# Minibinder mutations against arsenate reductase ArsC

The target is bacterial arsenate reductase ArsC.

Target sequence: MARRRVLFVCVENSNRSQMAEAFARLHGGDAVEALSAGSRPSGRINPKAVRFMAERGIDLSTHASKSLDEVTGEFDAVITMGCGDDCPWVPARRREDWALPDPRDMDDDGYRAVRDGIEARVKALLASL

Starting binder sequence: SPNKLQTLEEIDFLNKALDIIENNSPGEAERRLRALMAEFRALSPAQQARIRRYARNQMREPSYPERVFMELIEAQ

Predicted complex (target, then binder):
């Protein structure tokens, strides 16, 4: 059975798109191949993302910040996450922009709100695939 | 809550270390990282373990300052 391929993209691939990838893996299981990438990857997972995803039992410190150049093939969905025109095109059957704010400089409650909003959107996306 | 305070100190420490590594010459980074170890020693054993795991996972091909950081936190 072919898995649905979903790509999450932000600028650095250090927080928002990494959290989305992790939630897509958690909630999609074997039905989904979730990936993430950045248009200008930082090369490091943001320590705040590691902290707040650990609250959900997920160790993001094992993930890698990756360039869009490292992803290949077609996707069932490509989700951009507040990178606007900075995100290059990727072949996809479905494309959405989740114009989410970068939570980097938010307080803890703001960060959790963005995290939880991403989870809710991921669940809805997966249900629509 | 005590867990929130410990987590904040852990994140503050990591952000300081990363800033030192990224924004200084290698020699200056080493001096500042050594000075930062007093703050590391004040963290709980659980916080220290998580910082070591972060460094191990995120600094797999370490630059010189990253290697210094990893050696210093392991020596504590």
């Amino acid at each position: 059975m072919a898995r649905r391929r979903v790509l999450f993209v932000c600028v650095e691939n250090s927080n928002r798109s990494q959290m989305a990838e992790a939630f897509a893996r958690l909630h999609g299981g074997d039905a989904v191949e979730a990936l993430s990438a950045g248009s200008r990857p930082s090369g490091r997972i943001n320590p705040k993302a590691v902290r707040f995803m650990a609250e959900r039992g997920i160790d993001l410190s094992t993930h890698a910040s990756k360039s869009l150049d490292e992803v290949t093939g077609e996707f069932d969905a490509v989700i951009t996450m507040g990178c606007g025109d900075d995100c290059p095109w990727v072949p996809a059957r479905r494309r959405e922009d989740w114009a989410l704010p970068d939570p980097r400089d938010m307080d803890d409650d703001g960060y959790r709100a963005v995290r939880d909003g991403i989870e809710a959107r991921v669940k809805a996306l997966l249900a629509s695939l | 809550s005590p867990n929130k305070l410990q987590t904040l100190e852990e994140i503050d420490f990591l952000n300081k270390a990363l800033d030192i590594i990224e924004n200084n010459s290698p020699g200056e980074a080493e001096r500042r990282l050594r000075a930062l170890m007093a703050e590391f020693r004040a963290l709980s054993p659980a916080q220290q373990a998580r910082i070591r795991r972060y460094a191990r996972n995120q600094m797999r091909e370490p630059s010189y300052p990253e290697r210094v950081f990893m050696e210093l936190i392991e020596a504590q």

Every statement about binding here comes from a prediction, and the structures, like the outcomes, are computed rather than measured.

## Step 1: L18Q

Carrying L18Q, the binder is predicted to bind worse than the starting design, which stays as the template (the best design so far). Leu18, in the binder's first helix, rests against the target's Arg44 and Pro47. The variant cannot be placed reliably, but a polar amide is probably a poorer partner than leucine for the proline ring.

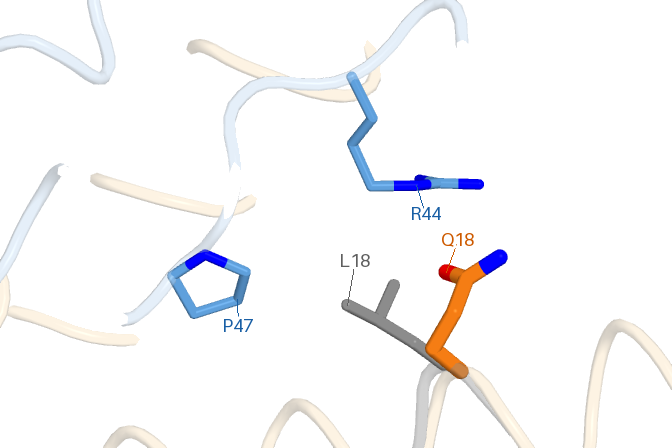
L18Q overlaid on the template's pose near Arg44 and Pro47, with the old side chain gray, the new one orange and target residues blue. Only one of the repeated predictions is pictured each time, with dashes for its possible hydrogen bonds; the text follows the consensus of the predictions, so the two can differ.

## Step 2: Q58N

If the binder is given Q58N, it is expected to bind worse. Gln58, in helix 3, lies against the target's Arg44 and Ile45 and hydrogen bonds to the target backbone at Ile45, Ser61 and His63. Asparagine keeps the amide but is one carbon shorter, so it may not reach those partners. No dependable pose emerges, and Gln58 stays.

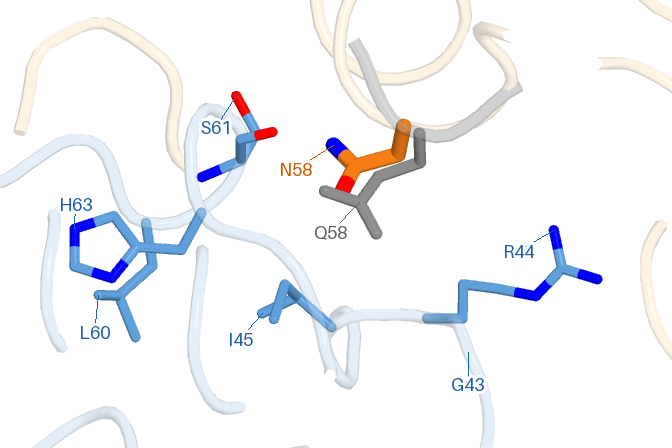
Q58N overlaid on the template's pose, with target Gly43, Arg44, Ile45, Leu60, Ser61 and His63.

## Step 3: K4Q, L14W and Q58Y

What K4Q, L14W and Q58Y do to predicted binding is weaken it. The binder's Lys4, in the N-terminal loop, has no stable contact, while its Leu14, in helix 1, touches target Pro47. Tryptophan may crowd that spot, and tyrosine removes the amide of binder Gln58. The variant's placement is uncertain and no single mutation can be blamed, so all are dropped.

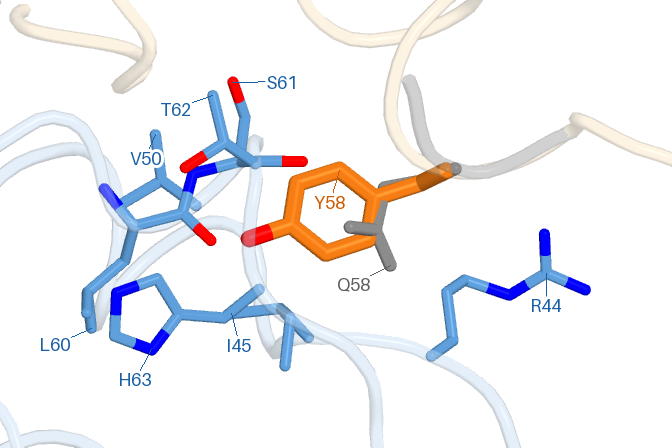
Q58Y overlaid on the template's pose, with target residues including Arg44, Ile45, Ser61 and His63.

## Step 4: L8E

Think of L8E as an upgrade to predicted binding. Leu8, in the binder's helix 1, only grazes target Asp108, and glutamate puts a negative charge near that acidic residue. Like charges ordinarily repel, so the contacts do not explain the gain. This variant becomes the template.

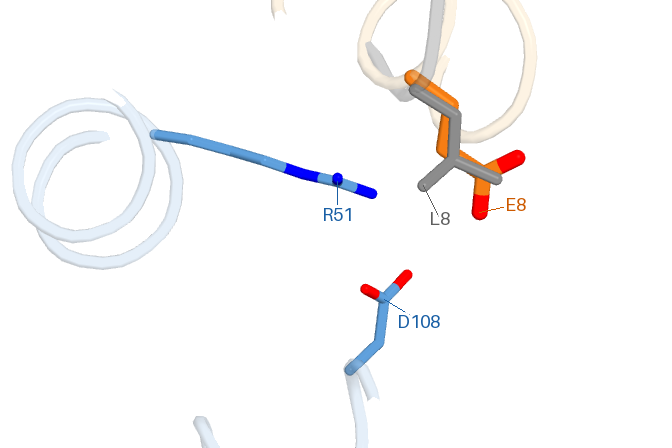
L8E with the target's Arg51 and Asp108.

## Step 5: Q58V

The modelled interaction of the Q58V variant loses a great deal of strength against the template. Valine's short, nonpolar side chain cannot replace the hydrogen bonds from binder Gln58 to the target backbone at Ile45, Ser61 and His63. The variant has no reliable pose and is discarded. Together with Q58N, it suggests that the site needs both an amide and enough reach.

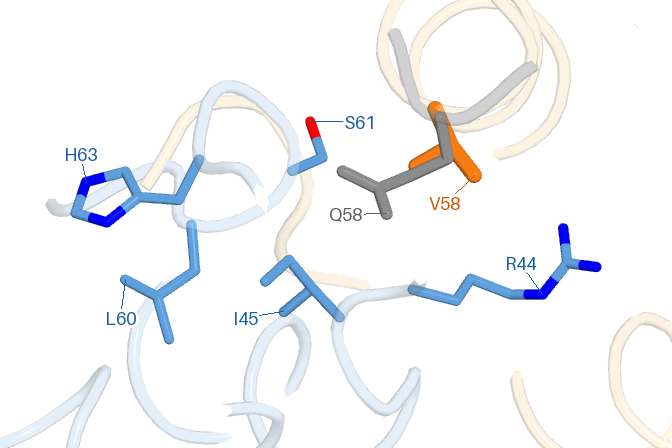
Q58V overlaid on the template's pose, with target Arg44, Ile45, Leu60, Ser61 and His63.

## Step 6: E8A

Carrying E8A, the binder is predicted to bind much like the template. Alanine removes the negative charge near target Asp108 and only brushes target Arg51. The gain from L8E therefore seems not to depend on the acid itself. The template keeps Glu8.

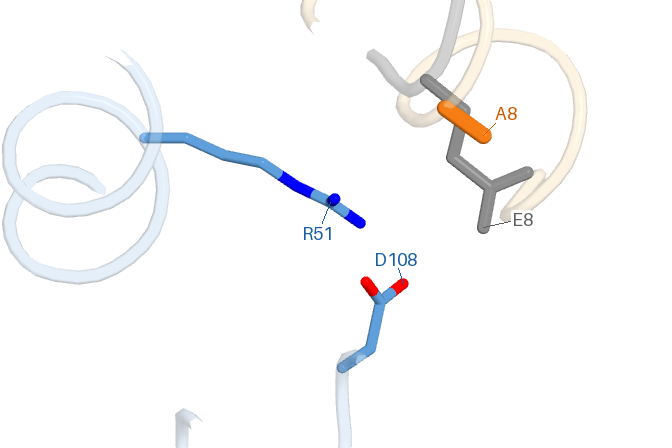
E8A with the target's Arg51 and Asp108.

## Step 7: I11V

Given I11V, the binder is expected to bind the target better. Ile11, in helix 1, leans on the target's Lys48 and Arg51, whereas valine meets Pro47 and Arg51 on the same target helix. Valine is still branched and hydrophobic, and being one carbon smaller may let it settle closer to the proline. Val11 joins the template.

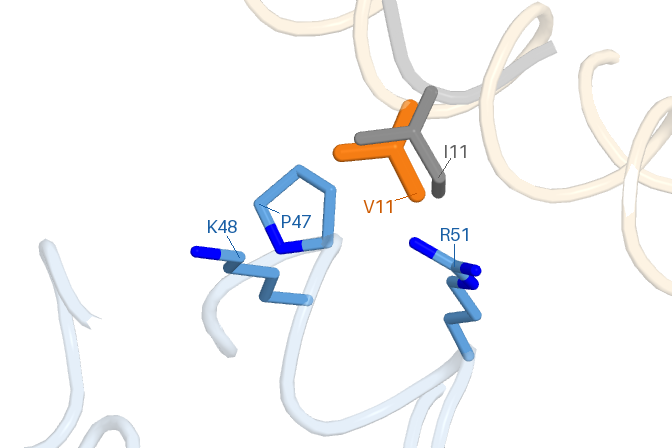
I11V with the target's Pro47, Lys48 and Arg51.

## Step 8: E22D

What E22D does to computed binding is strengthen it. Either acid at this helix 1 position forms a salt bridge with target Arg44. Elsewhere, binder Tyr54 loses its packing against that arginine, and binder Asn57 leaves target Thr62. The shorter acid may hold the arginine in a more favorable position, though the contacts do not establish this. Asp22 is carried forward.

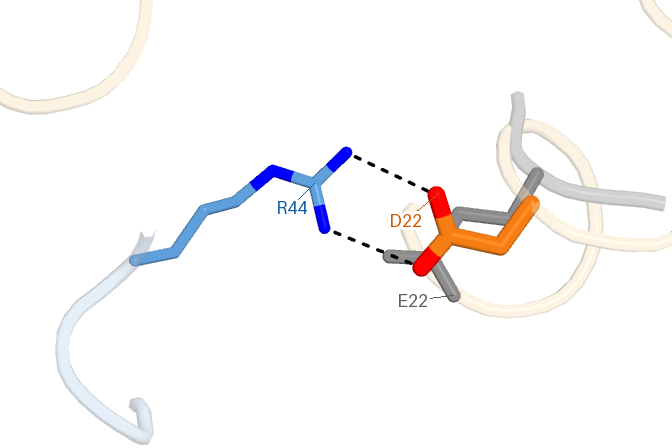
E22D with the target's Arg44.

## Step 9: V11M, Y54Q and N57S

Think of V11M, Y54Q and N57S together as a large downgrade to predicted binding. In the template, Val11 fits against target Pro47, Lys48 and Arg51. In the binder's helix 3, Tyr54 covers target Pro47 and Val50 and hydrogen bonds to the backbone of target Ile45, while Asn57 touches and hydrogen bonds to target Ser61.

Losing the aromatic ring is a plausible cause, but the longer methionine or shorter serine could also matter. The variant finds no trustworthy pose, and the template is unchanged.

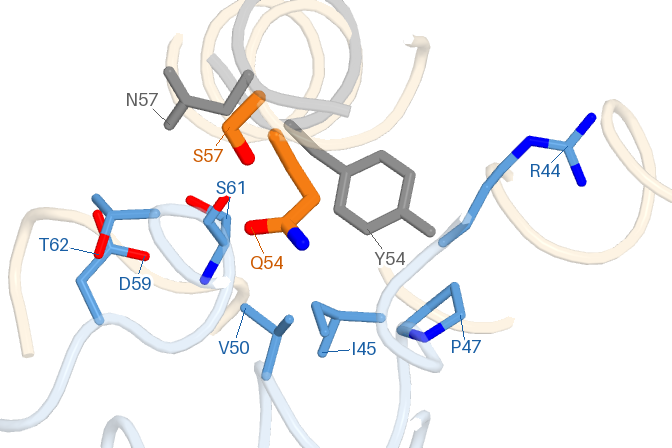
Y54Q and N57S overlaid on the template's pose, with target residues including Ile45, Pro47, Val50 and Ser61.

## Step 10: L18E

The modelled interaction of the L18E variant keeps about the strength of the template. Glutamate lies along target Arg44 and Pro47 as leucine does, and adds a salt bridge to the arginine. That pairing may offset the cost of a polar group here, which the uncharged glutamine of step 1 could not do. The template keeps Leu18.

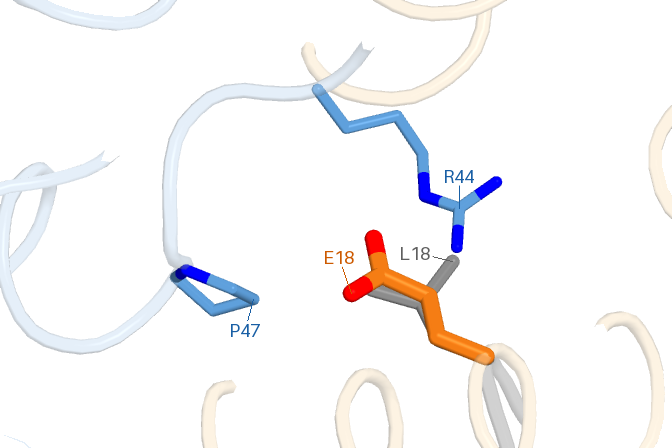
L18E with the target's Arg44 and Pro47.

## Step 11: R53Y

Carrying R53Y, the binder is predicted to bind better than the template. In helix 3, the salt bridge from Arg53 to target Asp59 gives way to a hydrogen bond from tyrosine. The binder's N-terminal loop also engages, with Lys4 against target Ala54 and Asp59 and Leu5 against target Pro47, although binder Asn57 loses its hydrogen bond to target Ser61. The wider packing may outweigh the lost polar contacts. Tyr53 enters the template.

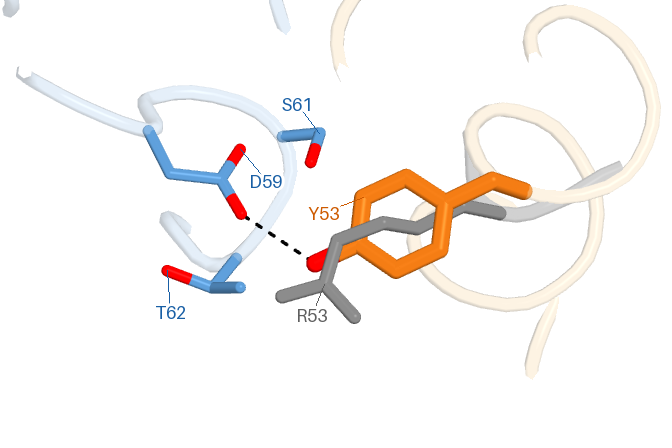
R53Y with the target's Asp59, Ser61 and Thr62.

## Step 12: L14R

If the binder is given L14R, it is expected to bind far worse. Binder Leu14 offers a nonpolar surface to target Pro47. Arginine would bring a long, positive side chain to a target region that already holds Arg44, Lys48 and Arg51. Poor packing and repulsion are both plausible, but there is no reliable pose to check. Leu14 stays.

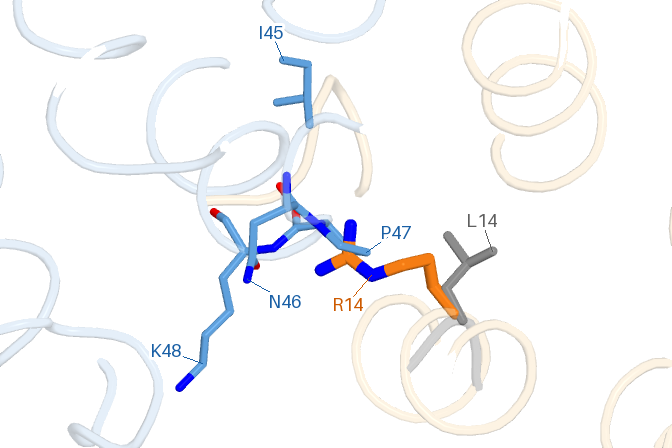
L14R overlaid on the template's pose, with target Ile45, Asn46, Pro47 and Lys48.

## Step 13: K4R, E8I and Y53R

What K4R, E8I and Y53R do to predicted binding is weaken it sharply. Binder Lys4 rests on target Ala54 and Asp59, whereas Arg4 only skims the alanine. Binder Ile8, like Glu8, hardly reaches target Arg51, and binder Leu5 loses its packing there. The salt bridge from binder Arg53 to target Asp59 returns, as does the hydrogen bond from binder Asn57 to target Ser61.

Undoing step 11 probably contributes, as may the return of a large hydrophobic residue at position 8, but the effects cannot be separated. None of the mutations is kept.

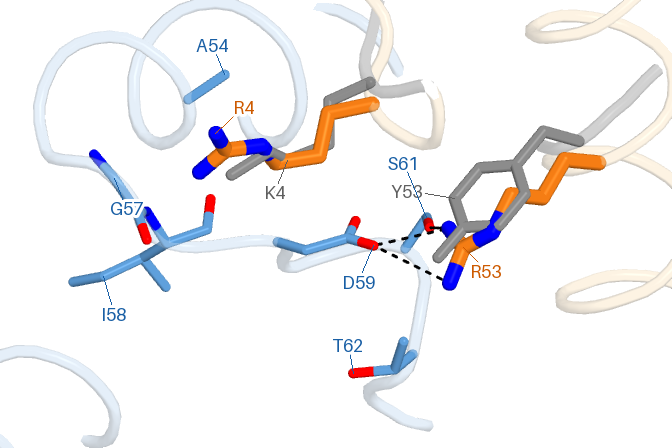
K4R and Y53R with target residues including Ala54, Asp59 and Ser61.

## Step 14: L18E

Think of L18E, now on the template containing Tyr53, as a neutral mutation for predicted binding. Glutamate again preserves the packing against target Arg44 and Pro47 and pairs with the arginine's charge. An added salt bridge need not be a net gain, perhaps because both charged groups must shed water to form it. Leu18 remains in the template.

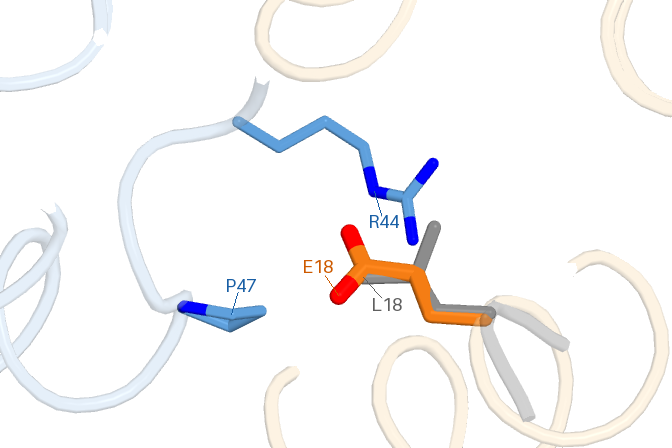
L18E beside target Arg44 and Pro47.

## Step 15: L14V

The computed interaction of the L14V variant is about as strong as the template's. Valine still reaches target Pro47. Binder Tyr53 gains contact with target Ser61, while binder Leu5 loses contact with target Arg51. Set beside L14R, this suggests that nonpolar character matters more here than leucine's exact shape. The template keeps Leu14.

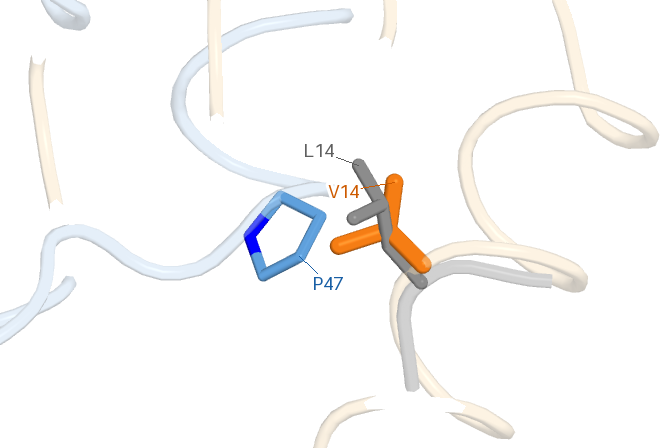
L14V with the target's Pro47.

## Step 16: N3D, K4A and E39D

Carrying N3D, K4A and E39D, the binder is predicted to bind better than the template. Binder positions 3, in the loop, and 39, in helix 2, have no lasting target contact before or after. Ala4 trades lysine's packing for glancing contacts with target Val50, Ala54, Asp59 and Ser61. Binder Ser1 now meets target Asp59, and binder Tyr53 meets target Ser61.

A smaller residue at position 4 may let the loop settle better, but no variant isolates that change. All three mutations pass into the template.

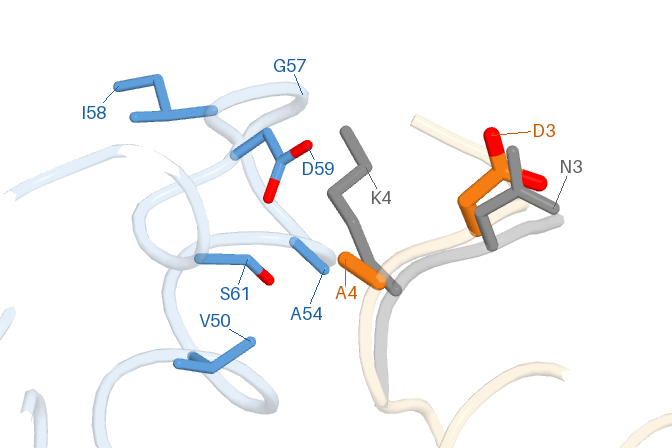
K4A and N3D with target residues including Val50, Ala54, Asp59 and Ser61.

## Step 17: L5S, E8D and V11F

Given L5S, E8D and V11F, the binder is expected to bind far worse. Binder Leu5 spreads across target Pro47, Val50 and Arg51, and serine holds none of these contacts. Binder Asp8 gains a salt bridge to target Arg51 but sits near the like charge of target Asp108. Binder Phe11 keeps target Pro47 and Arg51 but loses Lys48.

In the binder's loop, Ser1 also leaves target Asp59, and Gln6 loses its backbone hydrogen bond to target Arg51. The loop appears to let go, though any of the mutations could contribute. The template stands.

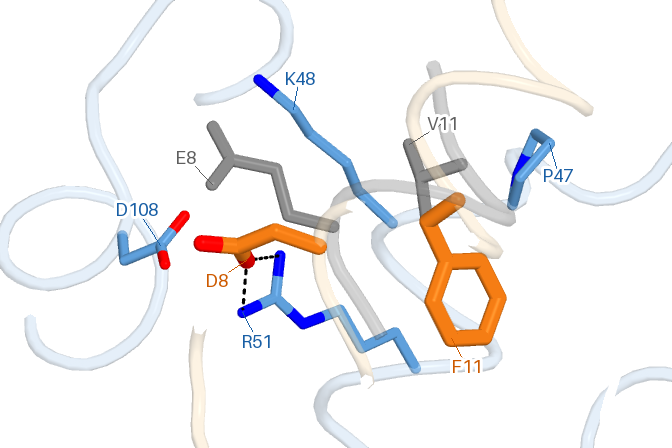
V11F and E8D with the target's Pro47, Lys48, Arg51 and Asp108.

## Step 18: E8A

E8A leaves predicted binding about as it is. Glutamate and alanine both make only marginal contact with target Arg51. As in step 6, the charge at this edge of the interface seems dispensable. The template keeps Glu8.

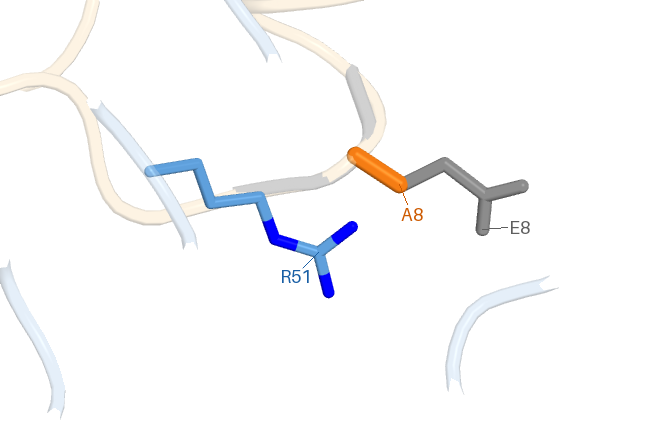
E8A with the target's Arg51.

## Step 19: T7E

Think of T7E as neutral for modelled binding. Thr7, in the binder's loop, only grazes target Arg51, and glutamate does the same without forming a salt bridge. Binder Leu5 loses its packing against that arginine at no evident net cost. The mutation is not carried forward.

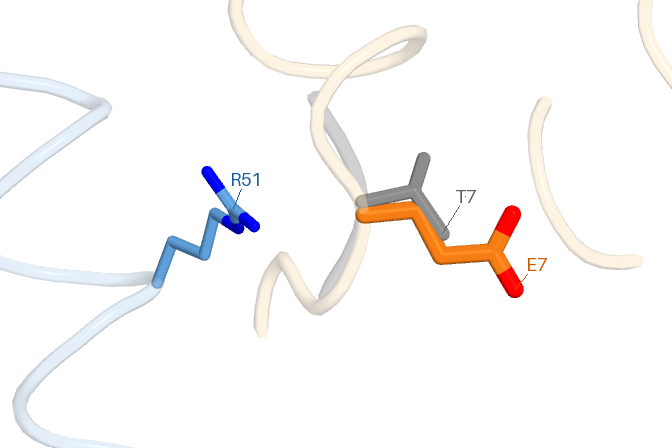
T7E with the target's Arg51.

## The resulting design

The best design is the template from step 16, carrying N3D, K4A, L8E, I11V, E22D, E39D and R53Y. It is predicted to bind far better than the start, and its interface is modelled with confidence.

Final binder sequence: SPDALQTEEEVDFLNKALDIIDNNSPGEAERRLRALMADFRALSPAQQARIRYYARNQMREPSYPERVFMELIEAQ

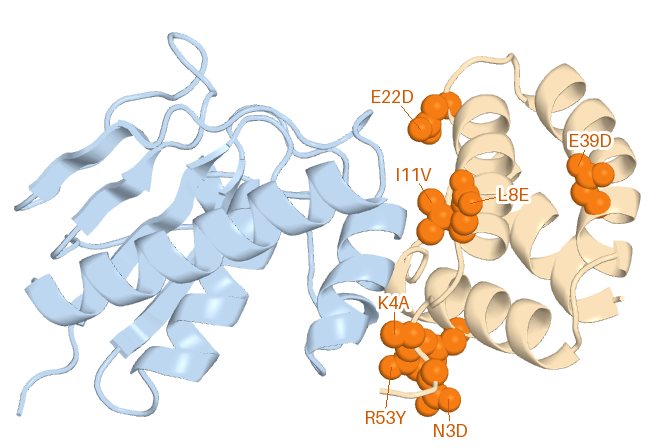
The whole final complex, with the target pale blue, the binder pale orange and side chains that differ from the start as orange spheres.

## What ArsC wants from a binder

The predictions favor nonpolar cover for the target helix around Pro47, Val50 and Arg51, supplied by the binder's Leu5, Val11, Leu14, Leu18 and Tyr54. Valine is preferred to isoleucine at binder position 11, valine is tolerated at 14, and glutamate at 18. The case for Leu5 and Tyr54 rests on their contacts and on combined mutations only.

Along the target's loops, the predictions favor well-placed polar groups. Binder Gln58 bonds to the target backbone at Ile45, Ser61 and His63. Acids at binder positions 22 and 66 pair with target Arg44, with aspartate preferred at 22, and tyrosine does better than arginine at binder position 53, opposite target Asp59. Binder position 8 accepts glutamate or alanine.

The predictions argue against shortening Gln58 or removing its amide, against arginine at position 14 or glutamine at 18, and against combinations that loosen the binder's N-terminal loop. They give no reason to trade packing for an extra salt bridge.